A minibinder against a bacterial SocA-like antitoxin

The starting design was an 88-residue minibinder that laid a long N-terminal loop and two helices against its target, a bacterial antitoxin SocA-like Panacea domain-containing protein. All structures and binding effects described here were computed, and none was measured.

Target sequence: MISCHDVAKYFLAQTDEEAGDLISNLKLQKLVYYAQGFHLALYDEPLFAEPIEAWTHGPVVPELYHAYKHYASGAIPIPDDIDFSKYDKQTRDLLDEVYCVYGQFSAWKLRNMTHDEEPWKDAYKGNMVIDHQAMKQYFKTQLVNGSNE

Starting binder: QANRPSRSPFIRPLFEDEEDDDELIEEDIEELEEILRKLFALLARLDGDDDPPHDPDFEEEFEQFMELFMEAFERYLRRLRRARKRRR

Backbone model:
Amino acid sequence: MISCHDVAKYFLAQTDEEAGDLISNLKLQKLVYYAQGFHLALYDEPLFAEPIEAWTHGPVVPELYHAYKHYASGAIPIPDDIDFSKYDKQTRDLLDEVYCVYGQFSAWKLRNMTHDEEPWKDAYKGNMVIDHQAMKQYFKTQLVNGSNE
Amino acid sequence: QANRPSRSPFIRPLFEDEEDDDELIEEDIEELEEILRKLFALLARLDGDDDPPHDPDFEEEFEQFMELFMEAFERYLRRLRRARKRRR
């Protein structure tokens, strides 16, 4: 298990300024949320322990949000202190695929997508904590069924 | 394990192939219009509401709304500039 900060750094390392592929704080929150959801669906264990909350503009990891708040709407720079030995092959394959699928969207688009998904909707009507079981249930429906294993 | 496929997609694809620059720019414009409509609806509610808003989180939610708008606008500008370079 790694921290939400380690997940965030991995996504920030995918940034390609030459292609204009920049990540804001609010976009980072959505990418990290999707990573946890798919990890729970695939492996029945959390990728990170920090809680995810349902805010007005979609899922947020509050500890992570406050760590990057000073960048406001701007692109978060590529971190220079990433320890790549923290990420085994399984984790890197997951994070790469999450970025491939969701990294193409703006924070606004990702926000709207999460507003239509049950984990955020149910938490926002209730106690504002996005529960691991709700994420696992929803994200299992978003998997492609592999049969070669 | 050496013969396992090098990549098995775990996640169902969410979109079709990317279209040309004009289609992407039009999507950006529609996104900006949606954000503005929701912002104006929020502001109209505050002006027409007989009960003044007592929401200690309103300023932070509004700030995040503005951050989302600014990100969408910067994304639009970057795509527009890139499309101009590719034209010739």

In the binder's loop, I11 nestled among target F38, E97, V98 and V101, while the backbones of F10 and R12 hydrogen-bonded to target V144 and Q142. The binder's first helix met target W108 through E31, E34, I35 and K38. On the second, L68 sat among target L26, H57, A107 and W108, with E71 and R75 making hydrogen bonds nearby.

The first candidate, F10Y+I11L+F15E, behaved in the prediction as a binder equivalent to the starting design and was not kept. Y10 moved onto target F38, Y102 and Q142, while L11 largely left its hydrophobic site and R12 lost its backbone bond. The contacts did not explain why this cost so little.

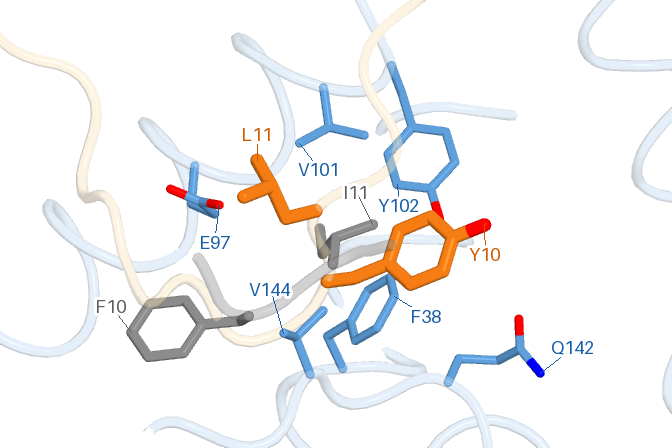
F10Y+I11L near target F38, E97, Y102 and Q142, with the old binder overlaid on the new pose, old side chains gray, new ones orange and target residues blue. Dashes in these pictures mark polar contacts in a single prediction; the text counts only contacts that most of the models share.

L14P+E18N+F65Y was predicted to enhance affinity and became the working design. P14 kept target Y102 and F105 and exchanged V101 for M113, while binder F15 settled against target F105, K109 and M113. Proline may have stiffened the loop in a shape that presented F15, though no change was tested alone. Binder Y65 kept the phenylalanine's contacts, and N18 made no lasting ones.

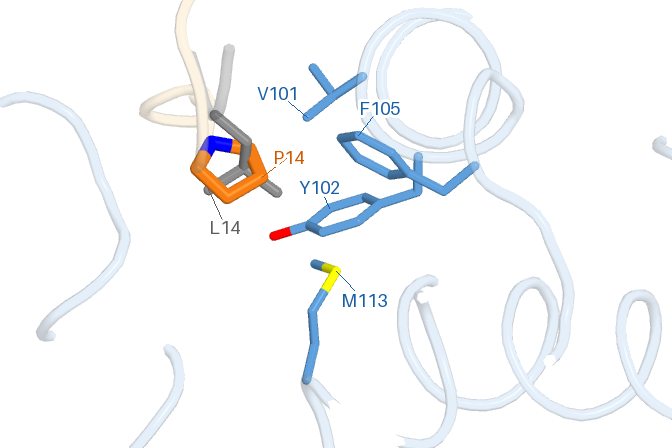
L14P beside target V101, Y102, F105 and M113.

Under F10L+E34R+R75L, predicted affinity went down relative to the working design. L10 kept its backbone bonds but covered less surface. R34 lost the hydrogen bond to target W108, and L75 the one to the backbone of target Q104. Removing a positive charge near target K27 apparently did not make up for these losses.

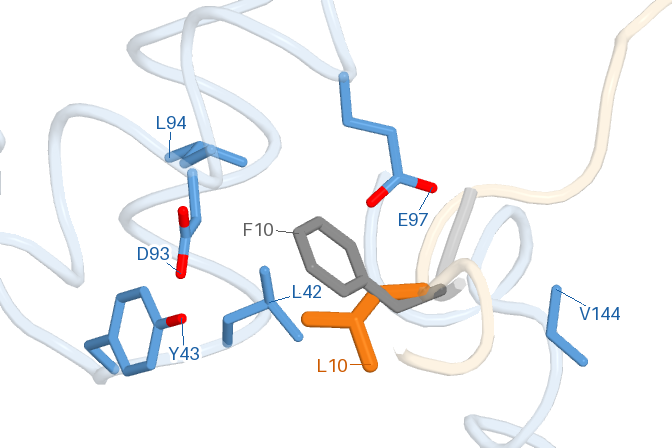
F10L beside target L42, L94, E97 and V144.

R12E+E61R+E71R was likely a far poorer binder, and no reliable complex emerged. Binder E71 had hydrogen-bonded to target S24 and the backbone of A107, a role arginine would probably fill badly, but any of these charge reversals could have contributed.

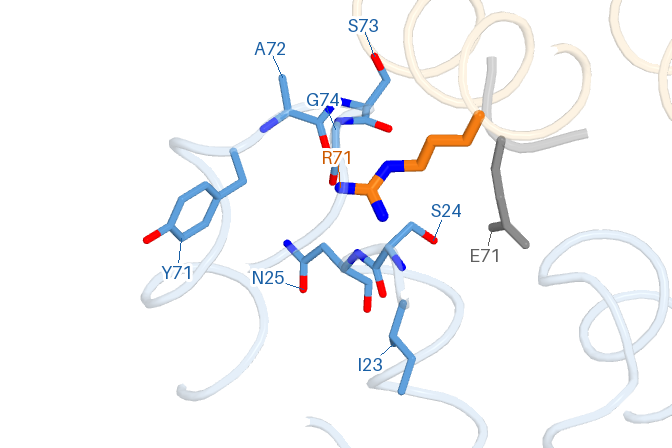
E71R near target S24, N25 and S73, with the variant overlaid on the earlier pose.

With E61K+E63A+L68I, the target was expected to find the binder a much looser partner. The glutamates had only grazed the target, and their replacements made no lasting contact. Both I68 and binder E71 lost close contact with target A107, suggesting that the β-branched isoleucine fitted this site less well.

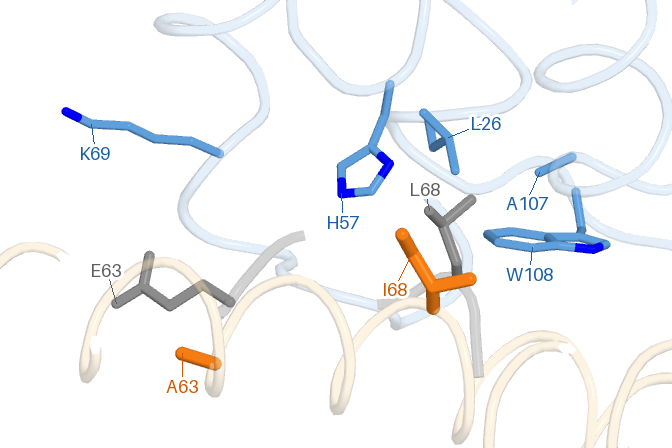
L68I+E63A with target L26, H57, K69, A107 and W108.

S6L+E71W+R75T behaved in the model as a compromised binder. W71 spread over target L22, I23, S24, G74 and A75 and bonded to the S73 backbone, but gave up the glutamate's bonds to S24 and A107. T75 lost contact, and L6 remained free. The new surface seemed a poor trade for the old polar contacts.

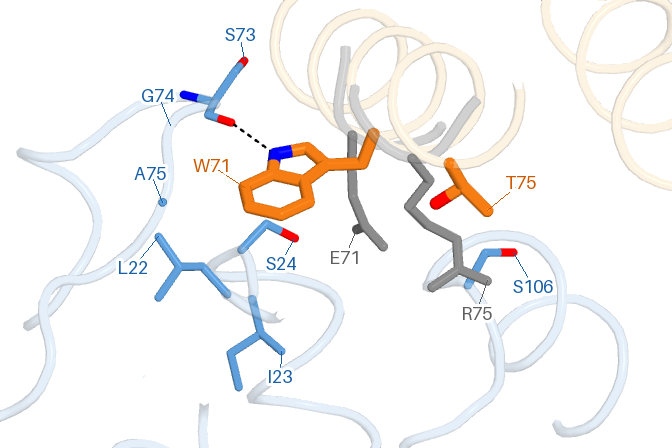
E71W+R75T with target L22, I23, S24, S73 and S106.

Y65D+R78N+R82N was predicted to reduce affinity. D65 hydrogen-bonded to target H57, but the aromatic ring that had covered H57 and W108 was gone, plausibly the main cost. N78 retained the bond to the backbone of target G20, while N82 lost only glancing contacts.

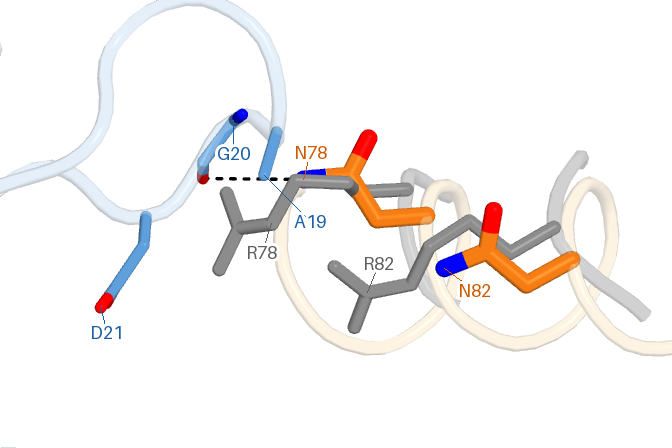
R78N+R82N beside target A19, G20 and D21.

Under A2L+F10I+I11V, computed affinity fell. The pose shifted as the loop slipped by one residue: I10 took the hydrophobic site of I11, V11 took over the backbone bond to target Q142, and P9 the one to target V144. The slip probably hurt by pulling binder P14 off target Y102 and F105. L2 stayed clear of the target.

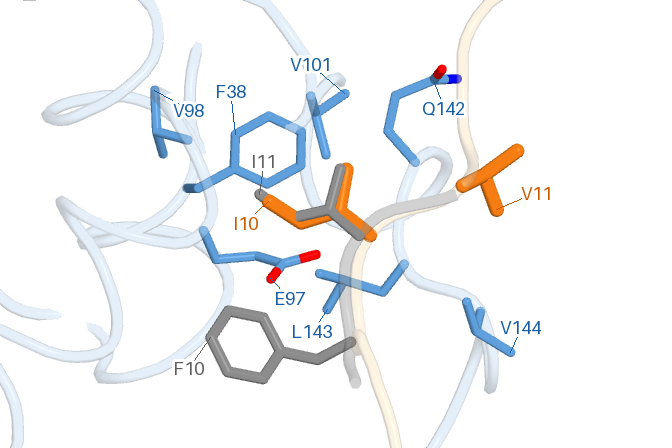
F10I+I11V with target F38, E97, V98, V101, Q142 and V144.

I35F+E63N+L68W was likely a much weaker binder, with no dependable pose. Binder I35 and L68 had both touched target W108, so enlarging them together may have overcrowded it.

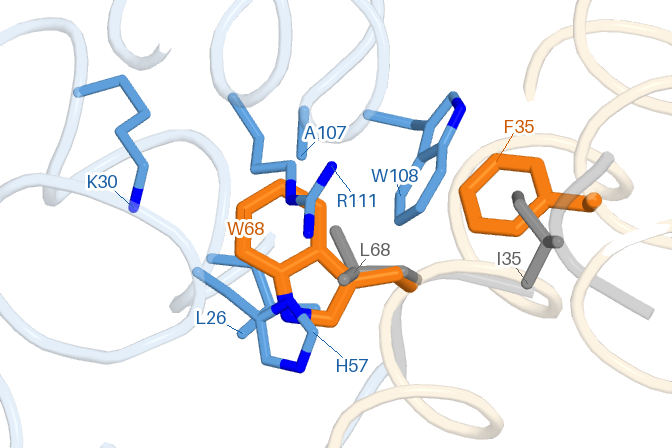
L68W+I35F around target L26, H57, W108 and R111.

Y65W+L68M+E71D was expected to give the target a looser partner. W65 kept its neighbors and added a hydrogen bond to target H57, but M68 left target L26 and A107 for R111, and the shorter D71 no longer bonded to target S24. Binder E34 and K38 also lost interactions with target W108, suggesting that the disturbance reached both helices.

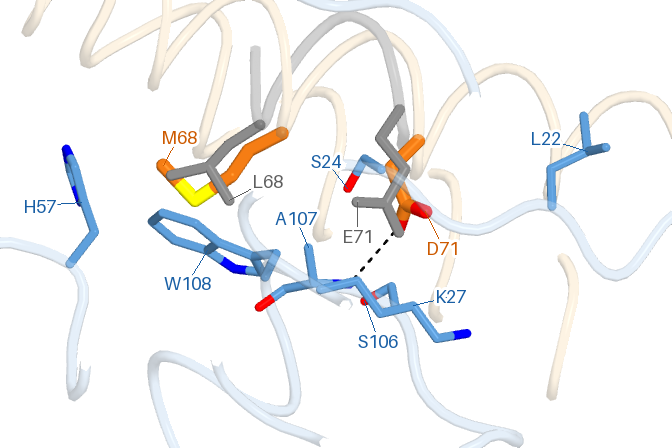
E71D+L68M with target S24, H57, S106, A107 and W108.

F10Y+E31M+L68P behaved computationally as a severely compromised binder, and its placement was uncertain. Proline at 68 would be expected to disrupt the second helix at the heart of the interface, and methionine could not reproduce the hydrogen bond from binder E31 to target S106.

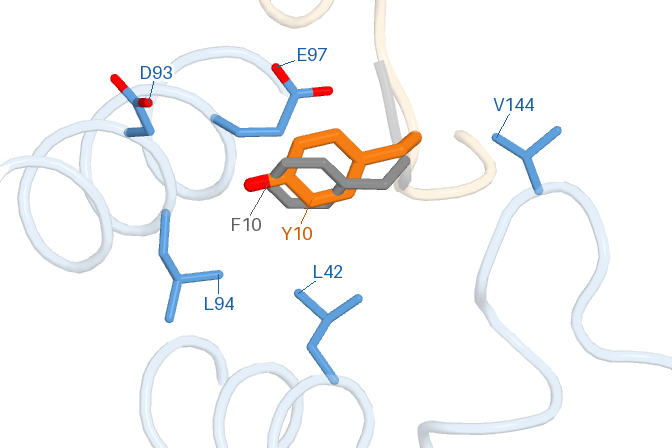
F10Y beside target L42, D93, L94, E97 and V144.

E31W+I35F+E61G was predicted to reduce affinity sharply, again without a trustworthy pose. Larger rings at binder 31 and 35 may have crowded target W108, and glycine may have loosened the second helix.

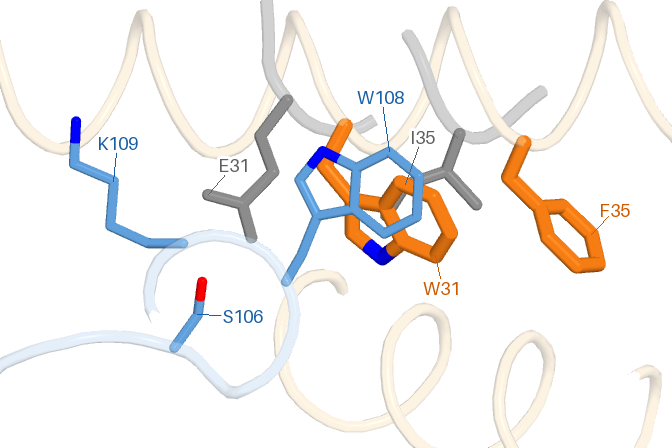
E31W+I35F near target S106, W108 and K109, with the variant overlaid on the earlier pose.

Under S6Y+F10Y+L68F, predicted affinity went up, and this candidate became the working design. F68 kept all the leucine's partners and also reached target R111, while binder E60 gained a hydrogen bond to target Y65. Y6 made no lasting contact, and Y10 retained only its backbone bond to target V144. A fuller fit at 68 was therefore the likeliest explanation, although that change was not isolated.

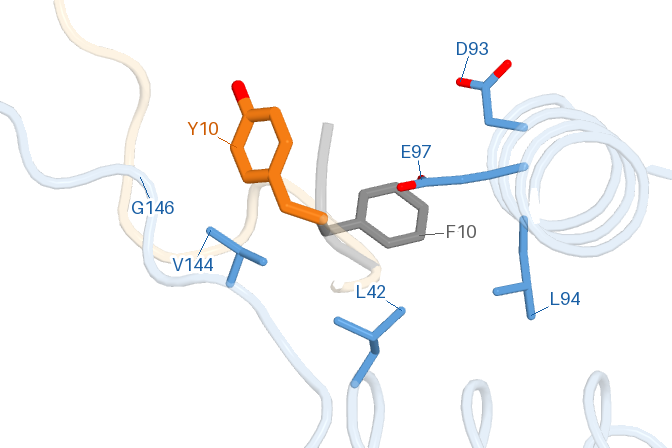
F10Y with target L42, E97, V144 and G146.

R7E+Y10W+I11T was likely a far poorer binder than the new working design. The pose shifted, with W10 occupying the hydrophobic surface around target F38 and V98, and T11 taking the bond to target Q142. Binder R12 lost its hydrogen bonds, and P14 left target Y102. Position 7 stayed out of contact. As with valine, a smaller side chain at 11 seemed unable to hold the register.

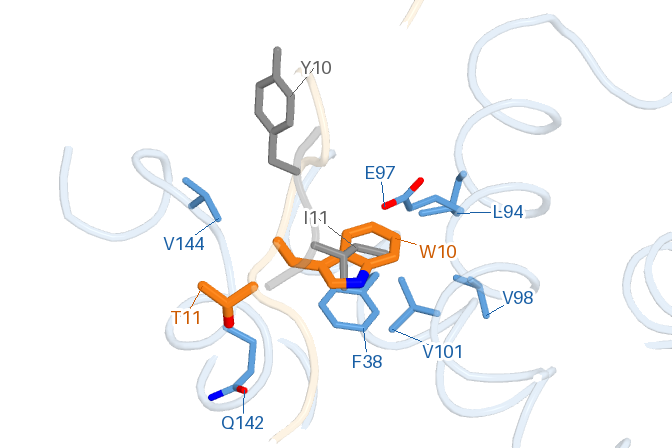
Y10W+I11T with target F38, L94, E97, V98 and Q142.

With I11L+R12K+E16G, the target was expected to find the binder a far looser partner. L11 retained only target V101, K12 lost the bonds to target T141 and Q142, and binder P14 and F15 shed hydrophobic contacts. Position 16 touched nothing consistently, but glycine may have made the loop more mobile.

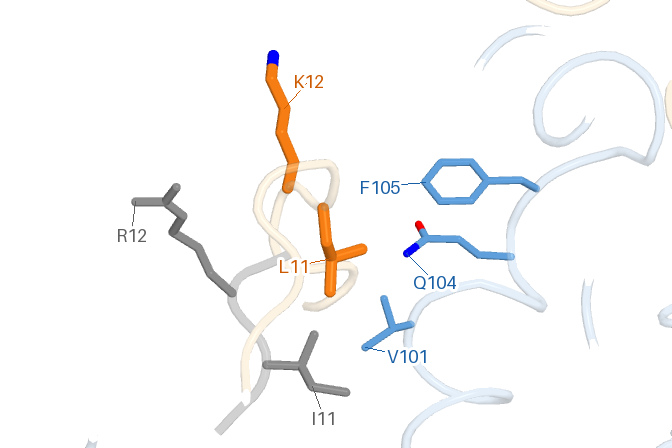
I11L+R12K near target V101, Q104 and F105, with the old binder overlaid on the new pose.

I11L+R12K+A72E behaved in the prediction as a badly compromised binder. Here L11 stayed in the hydrophobic site, K12 kept the backbone bond to target Q142, and E72 gained a hydrogen bond to target S106. The bond to target T141 disappeared, as did the contact of binder R75 with target F105, but such modest losses did not account for the size of the drop.

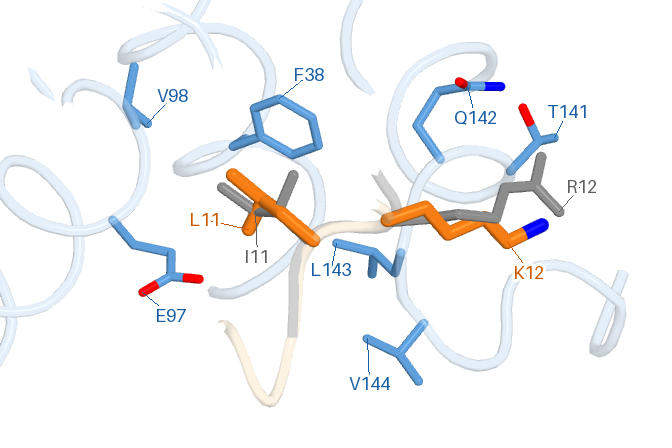
I11L+R12K with target F38, E97, V98, T141 and Q142.

The best design overall combined L14P+E18N+F65Y with S6Y+F10Y+L68F. It was predicted to bind far better than the start, with a confidently modelled interface.

Final binder: QANRPYRSPYIRPPFEDNEDDDELIEEDIEELEEILRKLFALLARLDGDDDPPHDPDFEEEFEQYMEFFMEAFERYLRRLRRARKRRR

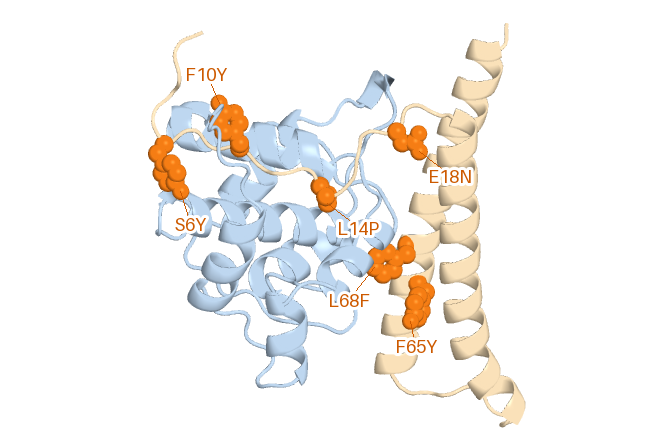
The whole final complex, with the target pale blue, the binder pale orange and the side chains that differ from the start as orange spheres.

The predictions favored a binder loop held in register, with I11 against target F38, V98 and V101, R12 bonded to target T141 and Q142, and P14 and F15 covering the hydrophobic patch around target F105 and M113. On the helices they favored aromatic rings at 65 and 68, tyrosine and phenylalanine in the best design, against target H57 and W108. Around these they favored hydrogen-bonding side chains: E31 to target S106, E34 to W108, E71 to S24 and A107, and R75 to the Q104 backbone.

Since changes always came in groups, the warnings are inferences. The predictions argued against smaller side chains at binder 11, replacing R12 or E71, and stripping the ring from 65. They also disfavored extra bulk at 31 and 35, and a β-branched residue, proline or tryptophan at 68.